# Mutations in a nanobody directed at a Pseudomonas DUF2845 protein

The surface covered by the nanobody lay mostly on β-strands of its target, a DUF2845 domain-containing protein from Pseudomonas, and mixed hydrophobic side chains with several glutamates and an arginine. All structures and outcomes below were computed, and remain unverified by measurement.

Target sequence: MKSLTCALAATLLIALDAQASTFRCESKLVSVGDRTVEVQRKCGEPASRNFIGYSETQSGRQEMQVEEWVYGPTNGMYHYLRFVGGRLSEIESQRN

Starting nanobody: QVQLQESGGGLVQAGGSLRLSCAASGRTDSIKSVGWFRQAPGKEREFVATVIIIIGLKVYADFVKGRFTLSRDNAKNMVYLQMNSLKPEDTAVYYCGAGERPGIPTGYGYYDYWGQGTQVTVSS

Computed backbone of the complex, before any changes:
């Protein structure tokens, strides 16, 4: 007697894009607001650098450079660091 | 779901101006970015400009060189692209896209909703 039916519900893990205020490269942290030279000093050369375009200064001129640096993959994760006017403004992590 | 409708395209002589409009309707409270892309015949959809709604950050492609300007009217859920000093190279179908993902979405694959497009033709 005793019939145990254990249905393992397959949980669909949805990979969500995360936006963070810090990024850890090995034992060091970089934060939104950090300058490019500080990020490179702490994290080294990224796998790629891409010029994205321009953003507006406070006066409205489209002169503030926007760059994207990609770190990884680390454990299947890519980390996209986006700099506006030389300051880290966004960190996005994405699997694959 | 979100619906987008572009308007304001047309035929204009080189050096002229057009203002494109993108009207958003539906459940717009989840939209984090609105961007303009363009597609000329035989080419892939190319980034033009985007605005990140929460922080108001506007990002323009290099080829814009100050000729195009984004603006918004939040009360009307409208995003505008003012295009000045138009060149024949600007001839394309212009698409408005809206995204629900965070970040600076300059790739068209980040956008979840698209309008039908509006034709811009710049004669020499």
């Amino acid at each position: 007697m005793k019939s145990l039916t254990c249905a393992l519900a397959a949980t669909l893990l949805i990979a969500l894009d995360a936006q963070a205020s810090t990024f850890r490269c090995e034992s060091k942290l970089v934060s939104v607001g950090d300058r490019t030279v500080e990020v490179q000093r702490k994290c080294g050369e990224p796998a790629s650098r891409n010029f994205i375009g321009y953003s507006e200064t406070q006066s409205g001129r489209q002169e503030m450079q926007v760059e994207e640096w990609v770190y990884g993959p680390t454990n299947g994760m890519y980390h996209y660091l986006r700099f506006v006017g030389g300051r880290l403004s966004e960190i996005e992590s994405q699997r694959n | 779901q979100v619906q987008l409708q572009e308007s304001g395209g047309g035929l204009v002589q080189a050096g002229g101006s057009l203002r494109l409009s993108c009207a958003a309707s539906g459940r717009t409270d989840s939209i984090k970015s609105v961007g303009w892309f363009r597609q000329a015949p035989g080419k892939e959809r190319e980034f033009v400009a985007t605005v990140i709604i929460i922080i108001g950050l506007k990002v323009y492609a290099d080829f814009v060189k100050g000729r195009f300007t984004l603006s918004r009217d939040n009360a009307k859920n409208m995003v505008y692209l003012q295009m000045n000093s138009l060149k024949p190279e600007d001839t394309a179908v212009y698409y408005c896209g809206a995204g629900e993902r965070p970040g600076i979405p300059t790739g068209y694959g980040y956008y979840d909703y698209w309008g039908q497009g509006t034709q811009v033709t710049v004669s020499s």

Numbering ran sequentially along each chain, without an antibody scheme. Initially, the binder's CDR2 and nearby framework met the target around Tyr54, Glu56, Gln62, Val66 and Val84, while CDR3 reached target Ile52, Arg82 and Glu90. Each binder mutant was built on, and compared with, the best design so far, termed the reference.

## 1. K58R

In CDR2, Lys58 formed a salt bridge with target Glu56 and a backbone hydrogen bond to Ser55. With K58R in place, the binder was predicted to bind less well. No reliable pose emerged. The charge was conserved, so arginine's broader tip may have fitted poorly.

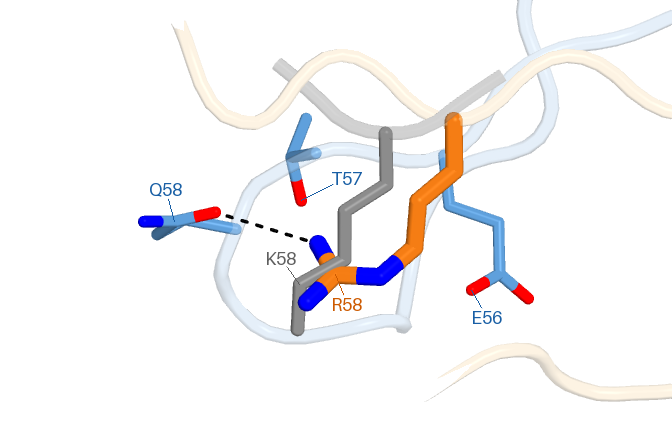
K58R near target Glu56, Thr57 and Gln58, with the old side chain gray, the new one orange and target residues blue. The close-ups each come from a single predicted structure, whose polar contacts are dashed; the description keeps to bonds found in a majority of the models.

## 2. P102T

Pro102, in CDR3, only grazed target Glu90 and Glu92. Against the reference, P102T gave equivalent predicted binding. Threonine still brushed Glu92, suggesting that little depended on this side chain in the starting pose.

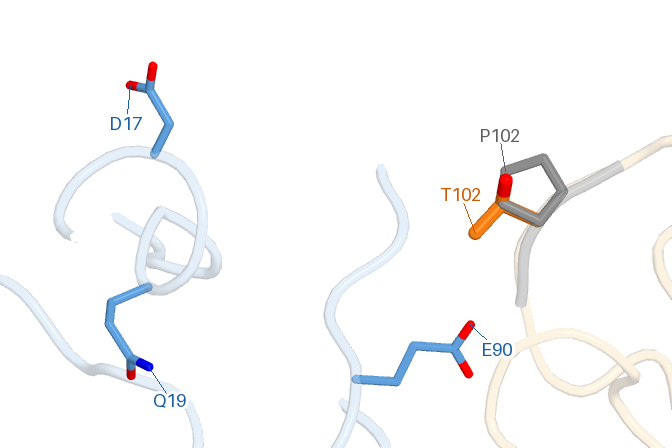
P102T near target Asp17, Gln19 and Glu90.

## 3. G103E

The neighbouring Gly103 hydrogen-bonded through its backbone to target Glu90. Predicted affinity following G103E was essentially unchanged. Glutamate packed against target Tyr80, and the lost bond may have been offset by a salt bridge from binder Lys32 to target Glu92 and backbone bonds from Pro102 and Ile104 to target Arg82 and Glu68.

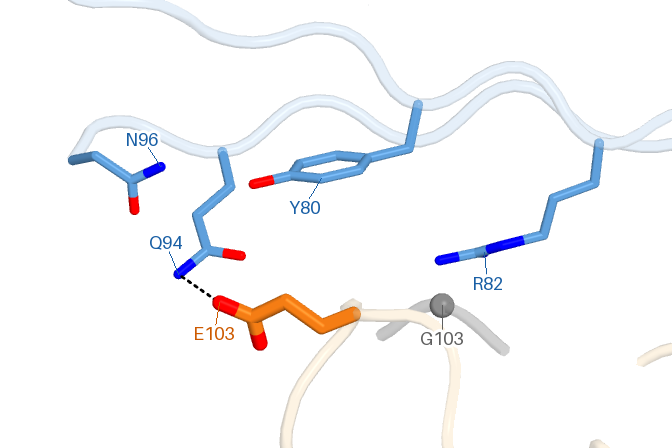
G103E near target Tyr80, Arg82 and Gln94.

## 4. G103T

Threonine next replaced the same glycine, whose backbone bound target Glu90. With G103T in place, the binder was expected to bind about as well. The bond survived, and added packing on target Glu92 brought no evident benefit.

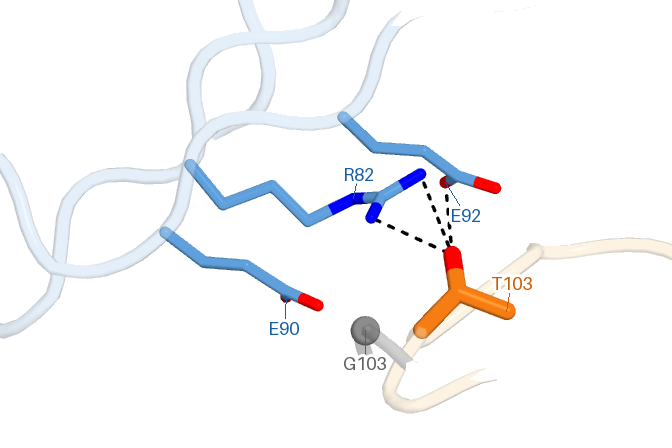
G103T near target Arg82, Glu90 and Glu92.

## 5. Y110A

Tyr110, in CDR3, made only glancing contact with target Glu92 and Gln94. Relative to the reference, Y110A was predicted to bind more weakly, and its placement was uncertain. Such marginal contacts hardly explained the loss; the ring may have supported the loop's shape.

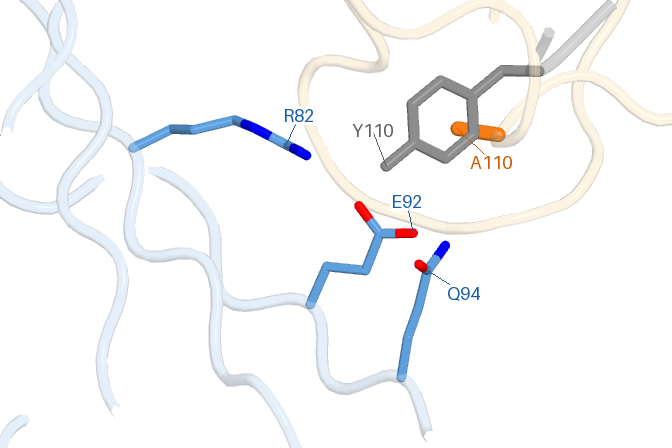
Y110A near target Arg82, Glu92 and Gln94.

## 6. P102A and T106K

Within CDR3, Pro102 skimmed target Glu90 and Glu92, and Thr106 packed on target Ile52. Predicted affinity following P102A and T106K was far lower, with no dependable pose. A long, charged lysine may have suited Ile52 poorly, but neither mutation was tested alone.

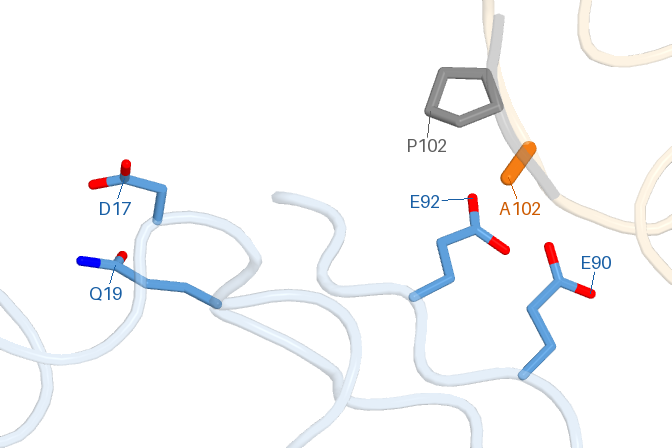
P102A near target Gln19, Glu90 and Glu92.

## 7. I104N

Ile104, in CDR3, lay against target Arg82, with its backbone bonded to Glu90. With I104N in place, the binder was predicted to bind better, and this mutant became the reference. Asparagine only brushed target Ile52, Glu68 and Arg82, while binder Ile55 gained packing on target Gln19. These contacts did not readily explain the gain, although a polar residue may have suited the charged surroundings.

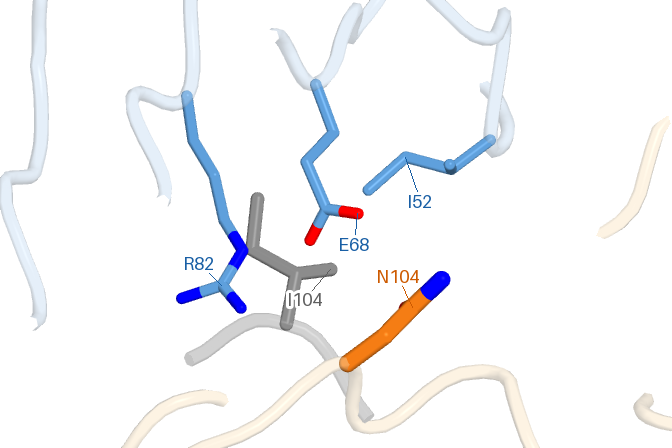
I104N near target Ile52, Glu68 and Arg82.

## 8. G103L

In the new reference, the Gly103 backbone bonded to target Arg82 and Glu92. G103L matched the reference in predicted binding. Leucine kept only the Arg82 bond, again suggesting that the side chain here mattered little.

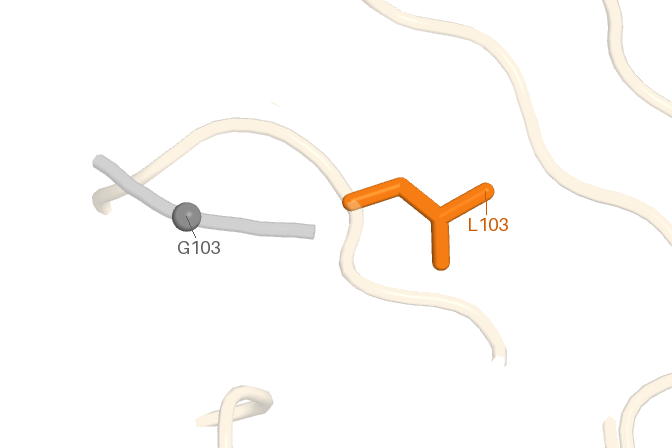
G103L, with no target residue close enough to be drawn.

## 9. L57W and N104D

Leu57, in CDR2, packed on target Val84, while Asn104 lightly touched target Ile52, Glu68 and Arg82. Computed affinity following L57W and N104D fell sharply, and no pose was well defined. Tryptophan may have crowded Val84, or aspartate may have repelled Glu68; the effects could not be separated.

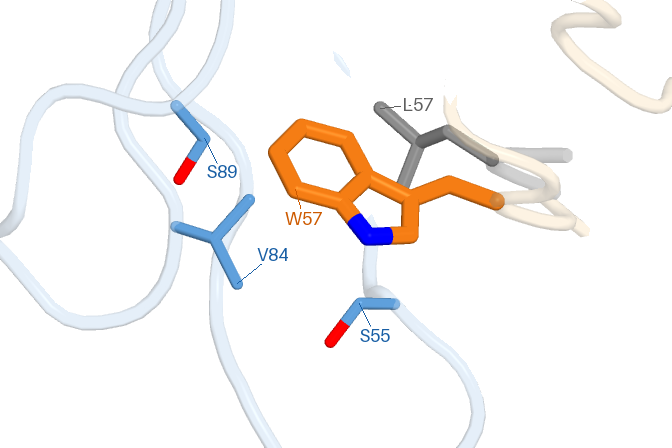
L57W near target Ser55, Val84 and Ser89.

## 10. V59W

Val59, in CDR2, nestled against target Ile52, Gly53 and Val66. With V59W in place, the binder was predicted to bind far worse. The model could not place it confidently, probably because an indole ring was too large for a site that fitted valine.

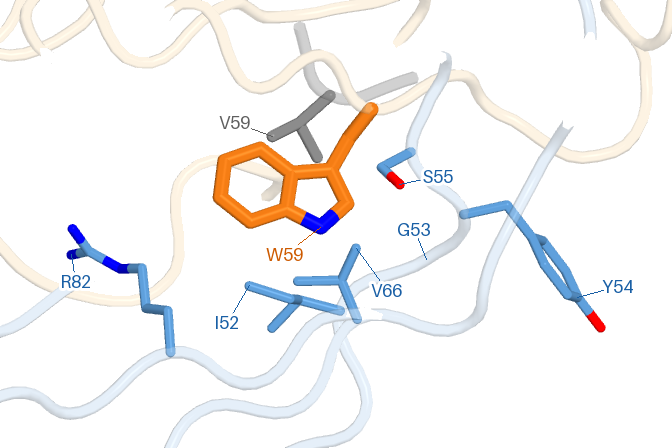
V59W near target Ile52, Gly53 and Val66.

## 11. I54T

Binder Ile54, in CDR2, made faint contact with target Ala18 and Gln19. Compared with the reference, I54T was predicted to be equivalent. Threonine hydrogen-bonded to target Glu90 and the pose shifted, apparently exchanging one arrangement for a comparable one.

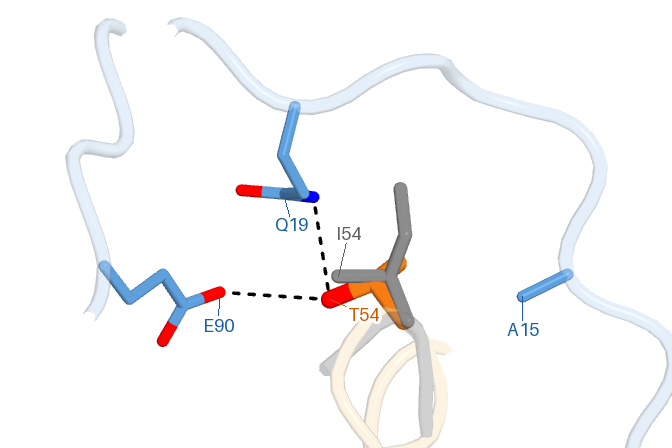
I54T near target Ala15, Gln19 and Glu90.

## 12. P102N

Pro102 now packed on target Glu92 and Gln94. Expected affinity following P102N was lower. Asparagine retained both contacts and added a hydrogen bond to the backbone of target Ser93, so the contacts did not account for the decline. Proline's rigidity may have mattered more in this pose than when threonine was tolerated.

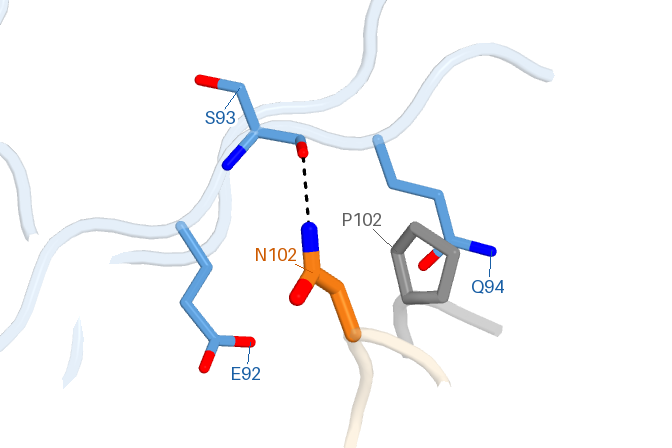
P102N near target Glu92, Ser93 and Gln94.

## 13. T106N

Thr106, in CDR3, rested on target Ile52. With T106N in place, the binder was predicted to bind far better, and the mutant became the reference. Asparagine kept that packing and hydrogen-bonded to the backbone of target Phe51 and Ile52. Its amide probably anchored the loop by pairing with exposed groups on the strand.

Elsewhere, binder Asn104 bonded to target Asn50, and Lys32 and Leu57 gained packing on target Glu92 and Val66, respectively. Binder Ile55 and Gly103 lost their respective contacts with target Gln19 and Arg82.

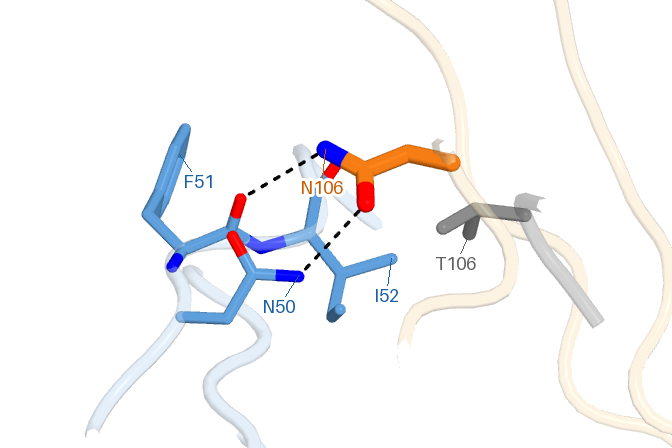
T106N near target Asn50, Phe51 and Ile52.

## 14. I53L and I55L

In CDR2, Ile53 had no steady target contact, and Ile55 packed on target Glu90. Against the reference, I53L with I55L gave stronger predicted binding, and both were carried forward. Leu53 remained out of contact and Leu55 stayed on Glu90. Binder Ile54 gained packing on target Glu92, whereas Lys32 lost its packing and salt bridge there and Leu57 left target Val66. Altered side-chain branching may have reshaped the loop, but neither mutation could be credited individually.

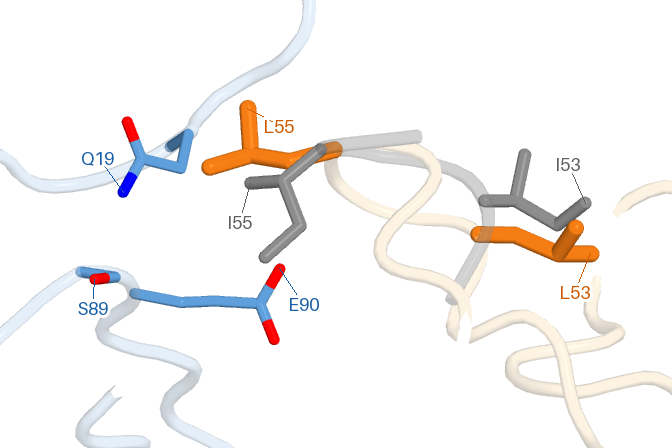
I53L and I55L near target Gln19, Ser89 and Glu90.

## 15. L57K

Leu57 still packed on target Val84. Predicted affinity following L57K was far lower, and no convincing pose was found. Placing a charge on this hydrophobic contact was probably costly.

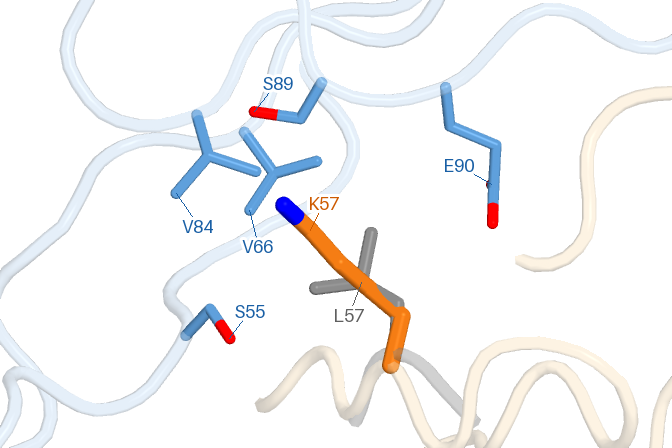
L57K near target Val66, Val84 and Glu90.

## 16. N104R

Asn104 hydrogen-bonded to target Asn50 and, through its backbone, to Glu68. With N104R in place, the binder was expected to bind equally well, so the reference was kept. Arginine packed on Asn50 and preserved the backbone bond, although binder Asn106 lost its own bond to Asn50. The position apparently accepted polar side chains of quite different lengths.

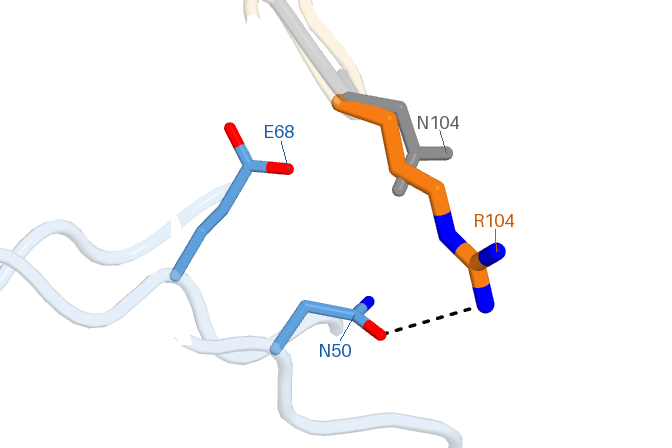
N104R near target Asn50 and Glu68.

## 17. K32Y

Lys32, in CDR1, lay in slight contact with target Glu92 and Gln94. Relative to the reference, K32Y was predicted to be far weaker. Tyrosine bonded to target Glu90, and binder Gly103 and Asn106 regained bonds to target Arg82 and Ile52. However, binder Ile54 lost its packing on target Glu92, as did Pro102 on Tyr80 and Gln94. That disruption, or removal of a positive charge near the glutamates, may have outweighed the new bonds.

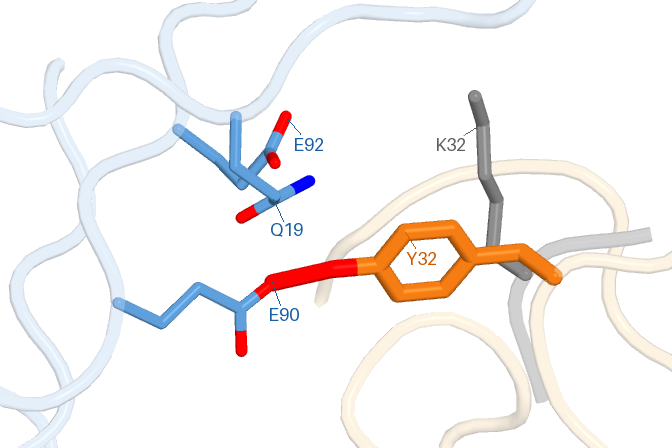
K32Y near target Gln19, Glu90 and Glu92.

## 18. P102R

Pro102 sat against target Tyr80, Glu92 and Gln94. Modelled affinity following P102R was far lower. Arginine kept this packing and formed salt bridges with target Glu90 and Glu92, but approached the like-charged Arg82. Binder Asn106 regained its bond to target Ile52, while Ile54 and Asn104 lost contacts with target Glu92 and Glu68, respectively. Repulsion and a less constrained loop may both have contributed.

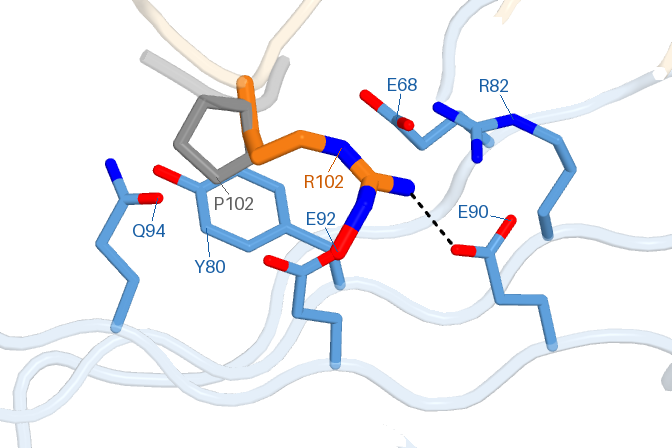
P102R near target Tyr80, Arg82, Glu90 and Glu92.

## The final design and the target's preferences

The best design was mutant 14, carrying I53L, I55L, I104N and T106N. It had a confidently modelled interface and was predicted to bind far better than the starting nanobody.

Final sequence: QVQLQESGGGLVQAGGSLRLSCAASGRTDSIKSVGWFRQAPGKEREFVATVILILGLKVYADFVKGRFTLSRDNAKNMVYLQMNSLKPEDTAVYYCGAGERPGNPNGYGYYDYWGQGTQVTVSS

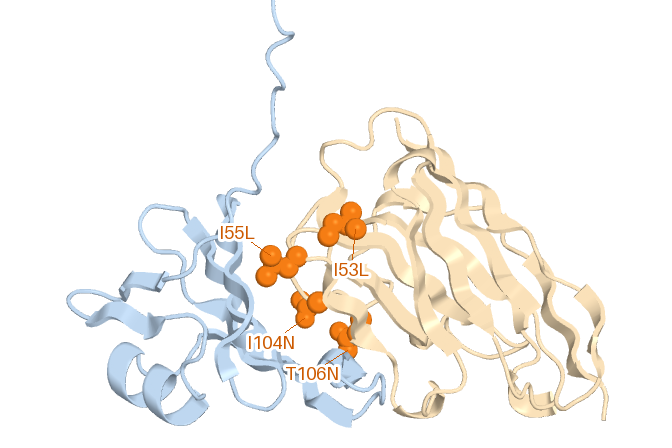
The final complex, with the target pale blue, the binder pale orange and side chains that differ from the start as orange spheres.

In CDR3, the predictions favored asparagine at 106, bonding to the target strand around Asn50 and Phe51 while packing on Ile52. They also favored a polar residue at 104, where asparagine and arginine performed alike, and retention of Pro102 against target Tyr80, Glu92 and Gln94. Position 103 tolerated every substitution tried.

In CDR2, they favored modest aliphatic side chains: Leu57 on target Val84, Val59 on target Ile52, Gly53 and Val66, and the leucine pair at 53 and 55. Lysine was preferred to arginine at 58. Framework residues Tyr60, Asp62, Gly66 and Phe68 contacted the target segment containing Tyr54, Glu56 and Gln62 in both the starting and final models, although their importance was untested.

The predictions argued against bulk at 59, positive charge at 57 or 102, tyrosine at 32 and alanine at 110. Additional hydrogen bonds or salt bridges were not sufficient in themselves, and several mutants that gained them while disturbing neighbouring contacts were predicted to bind worse.